Side-chain replacements in a nanobody against a Bifidobacterium DNA-binding protein

The target, a DNA-binding protein from Bifidobacterium: MATDMLPKYVRDISDRLDVLADTVRDVFDTIYVNEEEAMRFLGVGRDFFRRYYKPFCGLKQGNTMTYRKSELLARRERLRSELGGSRAVDSE

The starting nanobody, numbered sequentially along its chain: QVQLQESGGGLVQAGGSLRLSCAASGNTSDIDFMGWYRQAPGKEREFVAGILDDIINYADSVKGRFTISRDNAKNTVYLQMNSLKPEDTAVYYCAAQNVDDDDQYWGQGTQVTVSS

A model of the two together, with the target as the first chain:
């Protein structure tokens, strides 16, 4: 990244844009899915989901495991990188 | 059943480091996953880092700064937190899970406060 010696007002605008982007993502990212819905979205089987996704993306709220879409997608991207892209999750 | 005890939290200045520990006791033979979540005031509990066998995952917000490790002989997981930011301020919870069921075990939490 080039050295950022930008004026203060440009940095302030950049900070505001980051907040807006986070807000928009949160609104569209508040989808709660059960295990089966998460598996269907990702296109993976149950054993693969439970080993590579569930422990890292699941959060139990009361008696229900929930999964954020953005967390599932982030995990999928990392898995593609780590596993060399030869698995079923190589592309959408 | 399974009890989890966290330690290592505290107050630290931004840029500093802390090391959290979580020891599991009780019926630990079925525990596959151990990891860390955190909850800041007014926010939902979020995943930080976790380890299952040789599989390690980090939340994007902490990757490169935090390192998780596990001592299976002691049933203990560690979180080395470097380059701490005020945004890392939260109660950190240890979590343990058997991946074949939906039981999640939680510690009591340890407060981490990062001052600017």
């Amino acid at each position: 990244m080039a050295t950022d010696m930008l004026p203060k007002y440009v940095r302030d605008i950049s900070d505001r844009l980051d907040v807006l982007a986070d807000t928009v993502r949160d609104v569209f990212d508040t989808i709660y899915v059960n295990e089966e819905e998460a598996m269907r979205f990702l296109g993976v089987g149950r054993d693969f989901f439970r080993r590579y996704y569930k422990p890292f993306c699941g959060l139990k709220q009361g008696n229900t495991m929930t999964y954020r879409k953005s967390e599932l997608l982030a995990r999928r991207e990392r898995l593609r990188s780590e596993l060399g892209g030869s698995r079923a999750v190589d592309s959408e | 059943q399974v009890q989890l005890q966290e330690s290592g939290g505290g107050l630290v200045q931004a840029g500093g480091s802390l090391r959290l520990s979580c020891a599991a006791s009780g019926n630990t033979s079925d525990i596959d996953f151990m990891g860390w979540y955190r909850q800041a005031p007014g926010k939902e509990r979020e995943f930080v880092a976790g380890i299952l066998d040789d599989i390690i995952n980090y939340a994007d917000s902490v990757k490169g700064r935090f390192t998780i490790s596990r001592d299976n002989a002691k049933n203990t997981v560690y979180l080395q937190m470097n380059s701490l930011k005020p945004e890392d301020t939260a109660v950190y919870y240890c979590a343990a899970q058997n991946v074949d069921d939906d039981d999640q075990y939680w510690g009591q939490g340890t407060q981490v406060t990062v001052s600017s």

Every structure and outcome here comes from a model's prediction, and none from an experiment.

Q: The starting nanobody is our first reference. In its CDR3, Asp100 grazes target Arg50, while Asp102 salt-bridges target Lys54, makes a backbone hydrogen bond to Lys60, touches Met65 and lies near like-charged Glu35. What does D100I/D102S do?

A: It is predicted to diminish binding, and no reliable complex emerges. Losing the salt bridge may outweigh any relief from repulsion, but the two replacements cannot be separated.

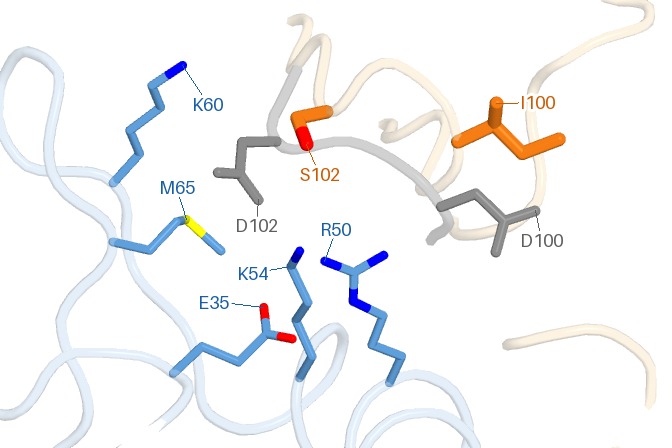
D100I/D102S overlaid on the reference pose, with old side chains gray, new ones orange, and target Glu35, Arg50, Lys54, Lys60 and Met65 blue. Only one of the repeated predictions is pictured each time, with dashes for its possible hydrogen bonds; some don't hold up in repeat predictions, and the text doesn't count them.

Q: Gly50 in CDR2 just reaches target Phe56. How does G50V fare?

A: Predicted binding diminishes, and the nanobody's placement becomes uncertain. There may be too little room for a branched side chain.

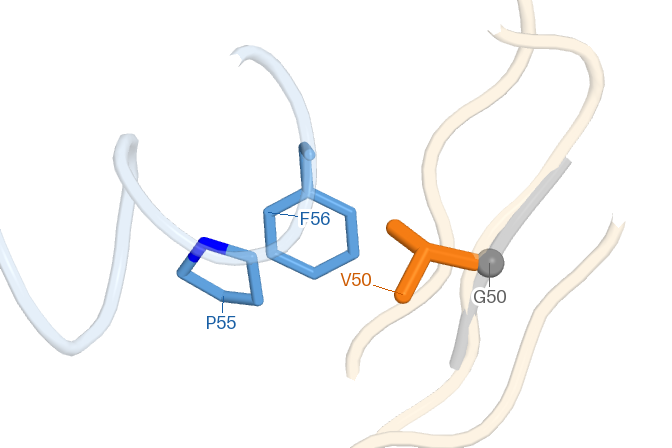
G50V overlaid on the reference pose, beside target Pro55 and Phe56.

Q: Asp101 in CDR3 makes a backbone hydrogen bond to target Lys54. What about D101W?

A: This variant is predicted to diminish binding. Without a dependable structure the cause is unclear, though the bulky ring might disturb the loop.

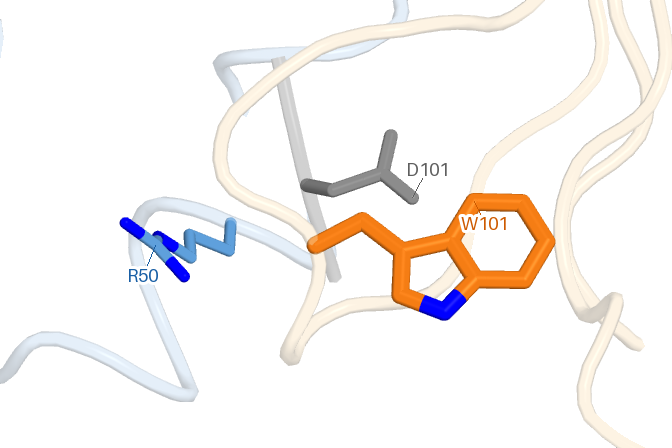
D101W with target Arg50.

Q: In CDR2, Asp53 salt-bridges target Arg51, and Asn57 rests against target Phe56 and Arg75. What follows from D53S/N57D?

A: The pair is predicted to boost binding and becomes the reference. Ser53 has no lasting target contact, but Asp57 keeps the packing and forms salt bridges with target Arg75 and Arg78. A carboxylate between two arginines plausibly repays the lost bridge, although neither replacement is tested alone.

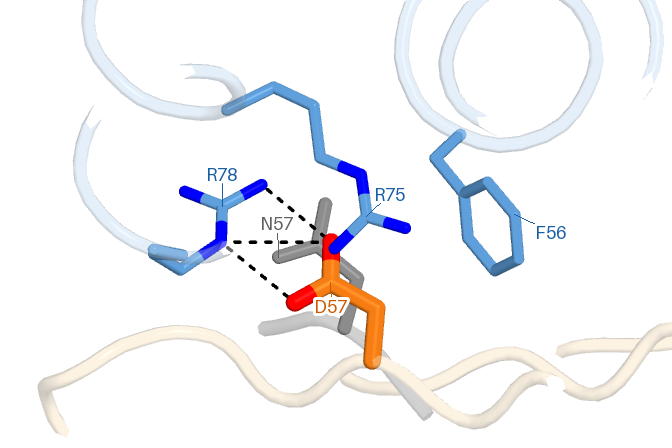
N57D with target Phe56, Arg75 and Arg78.

Q: Binder Tyr58 makes a backbone hydrogen bond to target Arg78. Binder Val99 makes one to target Lys54 and touches Pro55. What does Y58E/V99Y bring?

A: It is predicted to diminish binding. Glu58 only brushes target Arg78, and Tyr99 lies against target Arg50 instead. Binder Asp54 gains a bridge to target Arg51, but binder Asp101 and Gln104 lose contacts with target Lys54 and Met65, respectively. The lost backbone bonds may be the greater cost.

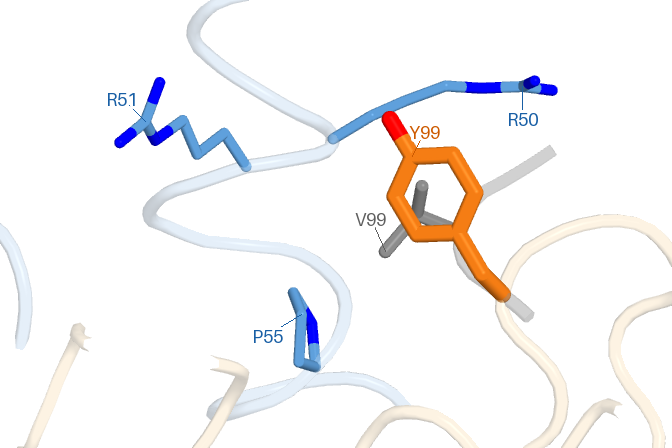
V99Y with target Arg50, Arg51 and Pro55.

Q: Ile55 in CDR2 nestles against target Arg51, Tyr52 and Phe56. What happens with I55V, one carbon smaller?

A: Binding is predicted to get a boost, and this variant becomes the reference. Valine keeps the same neighbours, while binder Asp54 gains a salt bridge to target Arg51. The smaller side chain may let the loop settle more favorably.

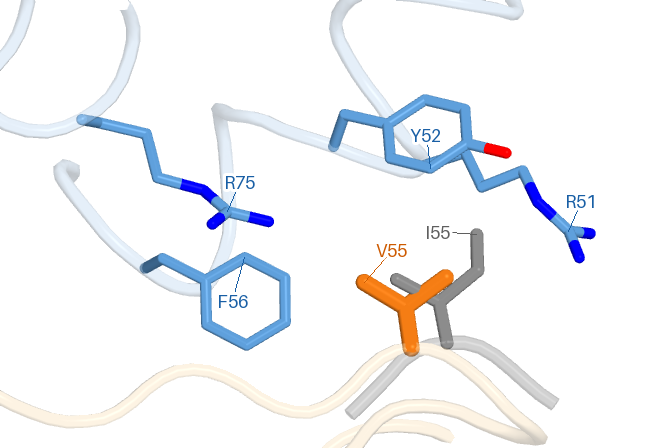
I55V with target Arg51, Tyr52, Phe56 and Arg75.

Q: Binder Asp57 touches target Phe56 and pairs with Arg75 and Arg78. How does D57S compare?

A: It is predicted to diminish binding sharply, leaving no trustworthy placement. Short, neutral serine cannot form those salt bridges, which probably explains the loss.

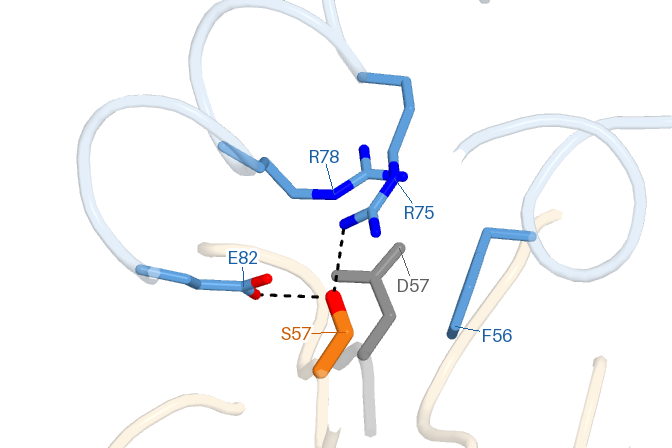
D57S with target Phe56, Arg75, Arg78 and Glu82.

Q: Binder Asp102 sits near target Glu35, bridges to Lys54 and contacts Lys60 and Met65. What if D102R reverses its charge?

A: Predicted binding diminishes greatly, and the complex is unresolved. Arginine might suit target Glu35, but it would also face positive Lys54, apparently the more important partner.

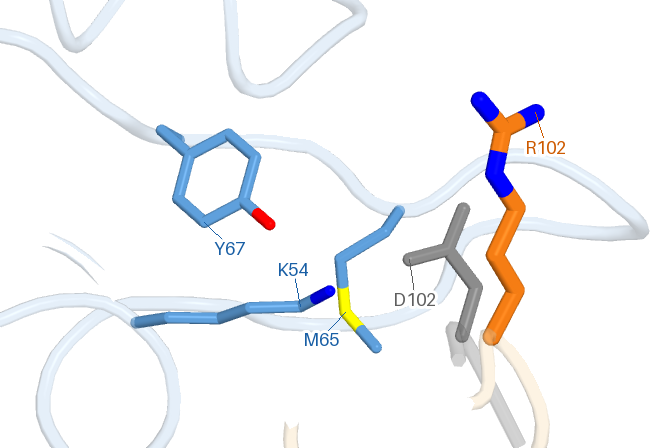
D102R overlaid on the reference pose, with target Lys54, Met65 and Tyr67.

Q: Binder Gly50 skims target Phe56. Gln104 in CDR3 hydrogen-bonds to the backbone of target Gly58 and Lys60 and touches Leu59 and Met65. What comes of G50M/Q104F?

A: Together they are predicted to diminish binding severely, with no credible arrangement of the chains. Methionine may crowd the interface, and phenylalanine lacks glutamine's hydrogen-bonding amide. Either could be responsible.

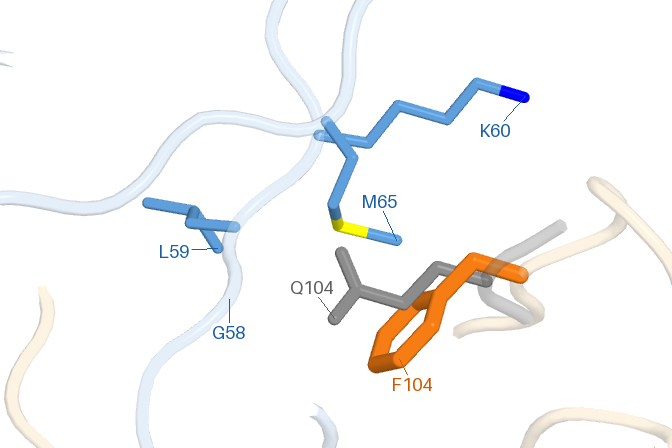
Q104F overlaid on the reference pose, with target Gly58, Leu59, Lys60 and Met65.

Q: Gln97 in CDR3 leans on target Pro55. What is the effect of Q97A?

A: The replacement is predicted to diminish binding greatly. Ala97 holds no steady contact, the nanobody shifts, and its Trp106 leaves target Leu59. Glutamine may therefore help set the orientation of the whole binder.

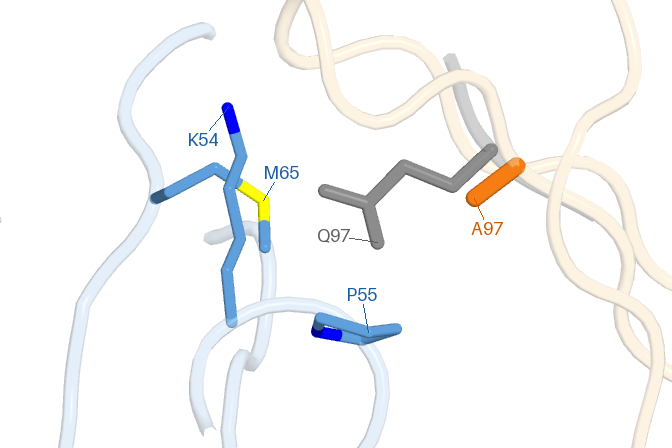
Q97A with target Lys54, Pro55 and Met65.

Q: Ile51 in CDR2 has only a glancing contact with target Phe56. Where does I51N lead?

A: Predicted binding is essentially unchanged, and the reference stays. Asparagine touches the same ring just as lightly, suggesting that this side chain contributes little to the interface.

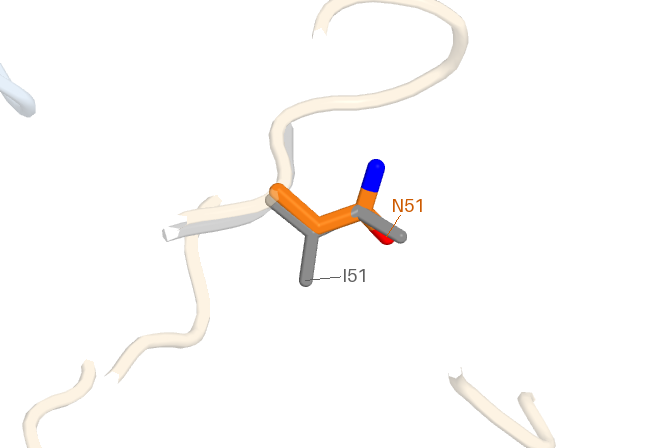
I51N, with no target residue near enough to draw.

Q: Binder Leu52 lies against target Arg51, and binder Gln97 against target Pro55. What about L52Q/Q97W?

A: Binding is predicted to stay about level, so neither is carried forward. Gln52 meets target Pro55, while Trp97 grazes target Pro55 and Gly58. Binder Tyr37 and Val99 gain packing, but binder Asp101 loses its backbone bond and Asp57 nears the target's like-charged Glu82. Gains and losses may cancel.

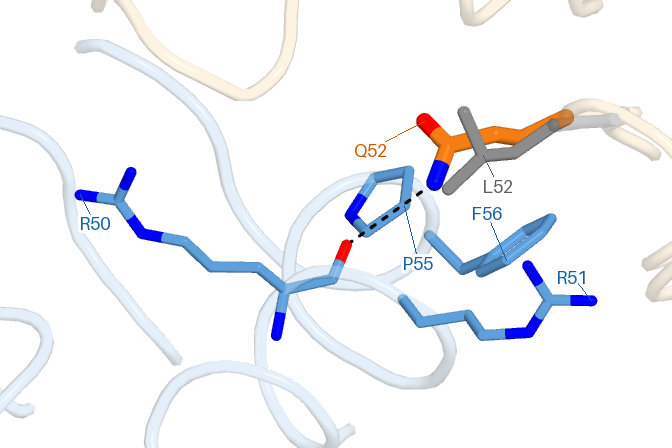
L52Q with target Arg50, Arg51, Pro55 and Phe56.

Q: With binder Leu52 still on target Arg51, what does its isomer do in L52I?

A: It is predicted to diminish binding. Ile52 touches target Pro55 and Phe56 but gives up Arg51. Branching nearer the backbone may fit less well, though the contacts alone do not settle it.

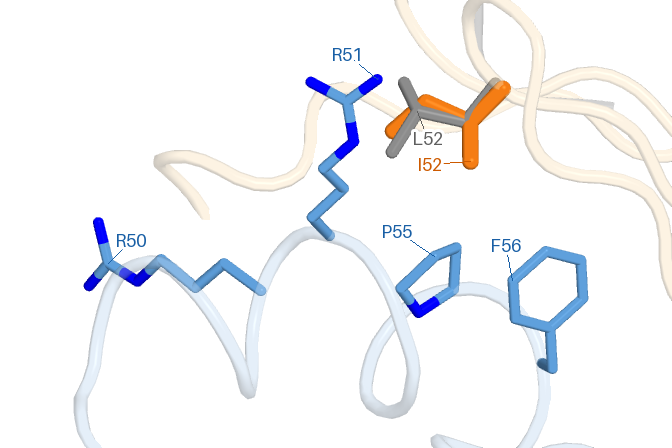
L52I with target Arg50, Arg51, Pro55 and Phe56.

Q: Binder Gln104 bonds to the backbone of target Gly58 and Lys60 and touches Leu59 and Met65. How does Q104S fare?

A: Predicted binding diminishes steeply, and the nanobody cannot be placed reliably. Serine is polar too, but probably too short to reach those backbone groups.

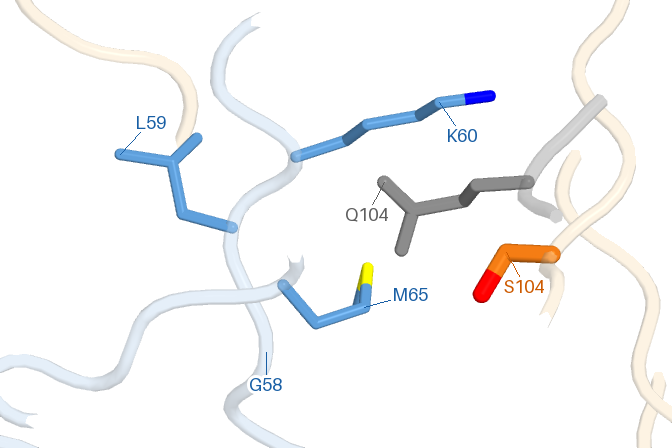
Q104S with target Gly58, Leu59, Lys60 and Met65.

Q: Suppose binder Leu52, resting on target Arg51, becomes aromatic. What does L52Y do?

A: It is predicted to boost binding, giving a new reference. The binder's Tyr52 spans target Arg51, Pro55 and Phe56. Binder Gln97 gains a hydrogen bond to the backbone of target Pro55, and binder Val99 now packs against target Lys54. The ring's broad coverage seems to outweigh the losses: backbone bonds from binder Val99 and Asp101 to target Lys54, and a salt bridge from binder Asp103 to target Lys60.

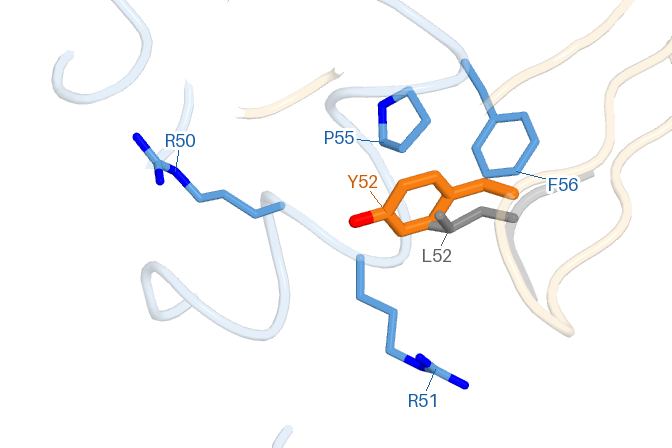
L52Y with target Arg50, Arg51, Pro55 and Phe56.

Q: In this reference, binder Asp57 still touches target Phe56 and bridges Arg75 and Arg78. What does D57S do here?

A: Again it is predicted to diminish binding, though less drastically. Ser57 stays on target Phe56 and hydrogen-bonds to Arg75 and Glu82. Nearby contacts rearrange, and binder Glu44 loses its bridge to target Arg68. The new hydrogen bonds appear not to make up for the charge pairs.

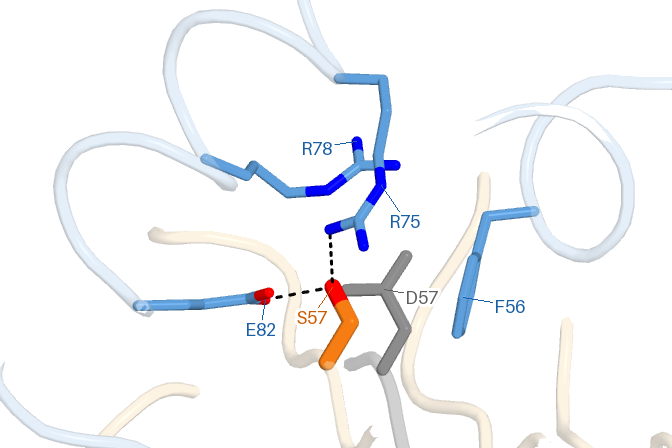
D57S among target Phe56, Arg75, Arg78 and Glu82.

Q: Phe33 in CDR1 covers target Pro55 and Phe56, and binder Val55 touches target Arg51, Tyr52 and Phe56. What follows from F33R/V55I?

A: This variant is predicted to diminish binding greatly. Arg33 contacts target Pro55 and bonds to its backbone but leaves Phe56, while binder Gln97 loses its own bond to that proline. Ile55 keeps valine's neighbours. Lost aromatic packing is a likely cause, but V55I also undoes an earlier gain.

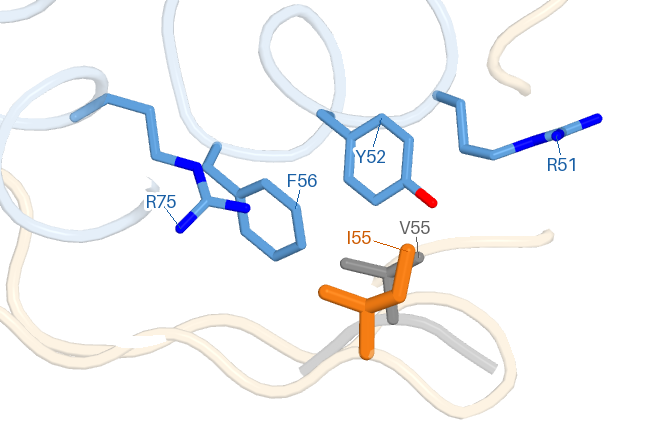
V55I with target Arg51, Tyr52, Phe56 and Arg75.

Q: Binder Gln97 hydrogen-bonds to the target backbone at Pro55, and binder Gln104 does so at Gly58 and Lys60. What about Q97L/Q104M?

A: Predicted binding diminishes sharply, with no convincing complex. Both new side chains retain bulk but lack an amide, so lost hydrogen bonds are a plausible cause, at either position or both.

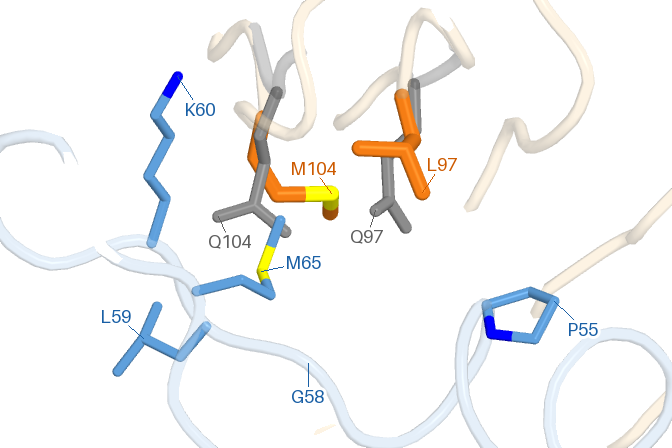
Q97L/Q104M overlaid on the reference pose, with target Pro55, Gly58, Leu59, Lys60 and Met65.

The best design carries L52Y/D53S/I55V/N57D, has a confidently modelled interface, and is predicted to bind far better than the start: QVQLQESGGGLVQAGGSLRLSCAASGNTSDIDFMGWYRQAPGKEREFVAGIYSDVIDYADSVKGRFTISRDNAKNTVYLQMNSLKPEDTAVYYCAAQNVDDDDQYWGQGTQVTVSS

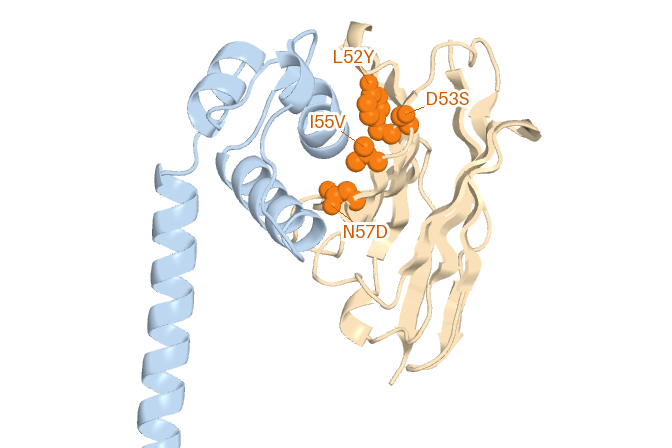
The final complex, with the target pale blue, the binder pale orange and the side chains of L52Y/D53S/I55V/N57D as orange spheres.

The predictions favor a binder that covers target Pro55 and Phe56 with nonpolar surface. Binder Phe33, Phe47 and Tyr52 supply rings, with compact Val55 beside them. Around this patch, they favor acidic side chains facing the target's positive charges, most clearly binder Asp57 against target Arg75 and Arg78, and binder Asp102 against target Lys54. Binder Glu44, Asp54 and Asp100 add bridges to target Arg68, Arg51 and Arg50, respectively. Glutamines at binder positions 97 and 104 have the reach to hydrogen-bond to the target's backbone.

In the binder, the predictions argue against enlarging Gly50, placing isoleucine at 52 or tryptophan at 101, giving up the negative charge at 57 or 102, and shortening either glutamine.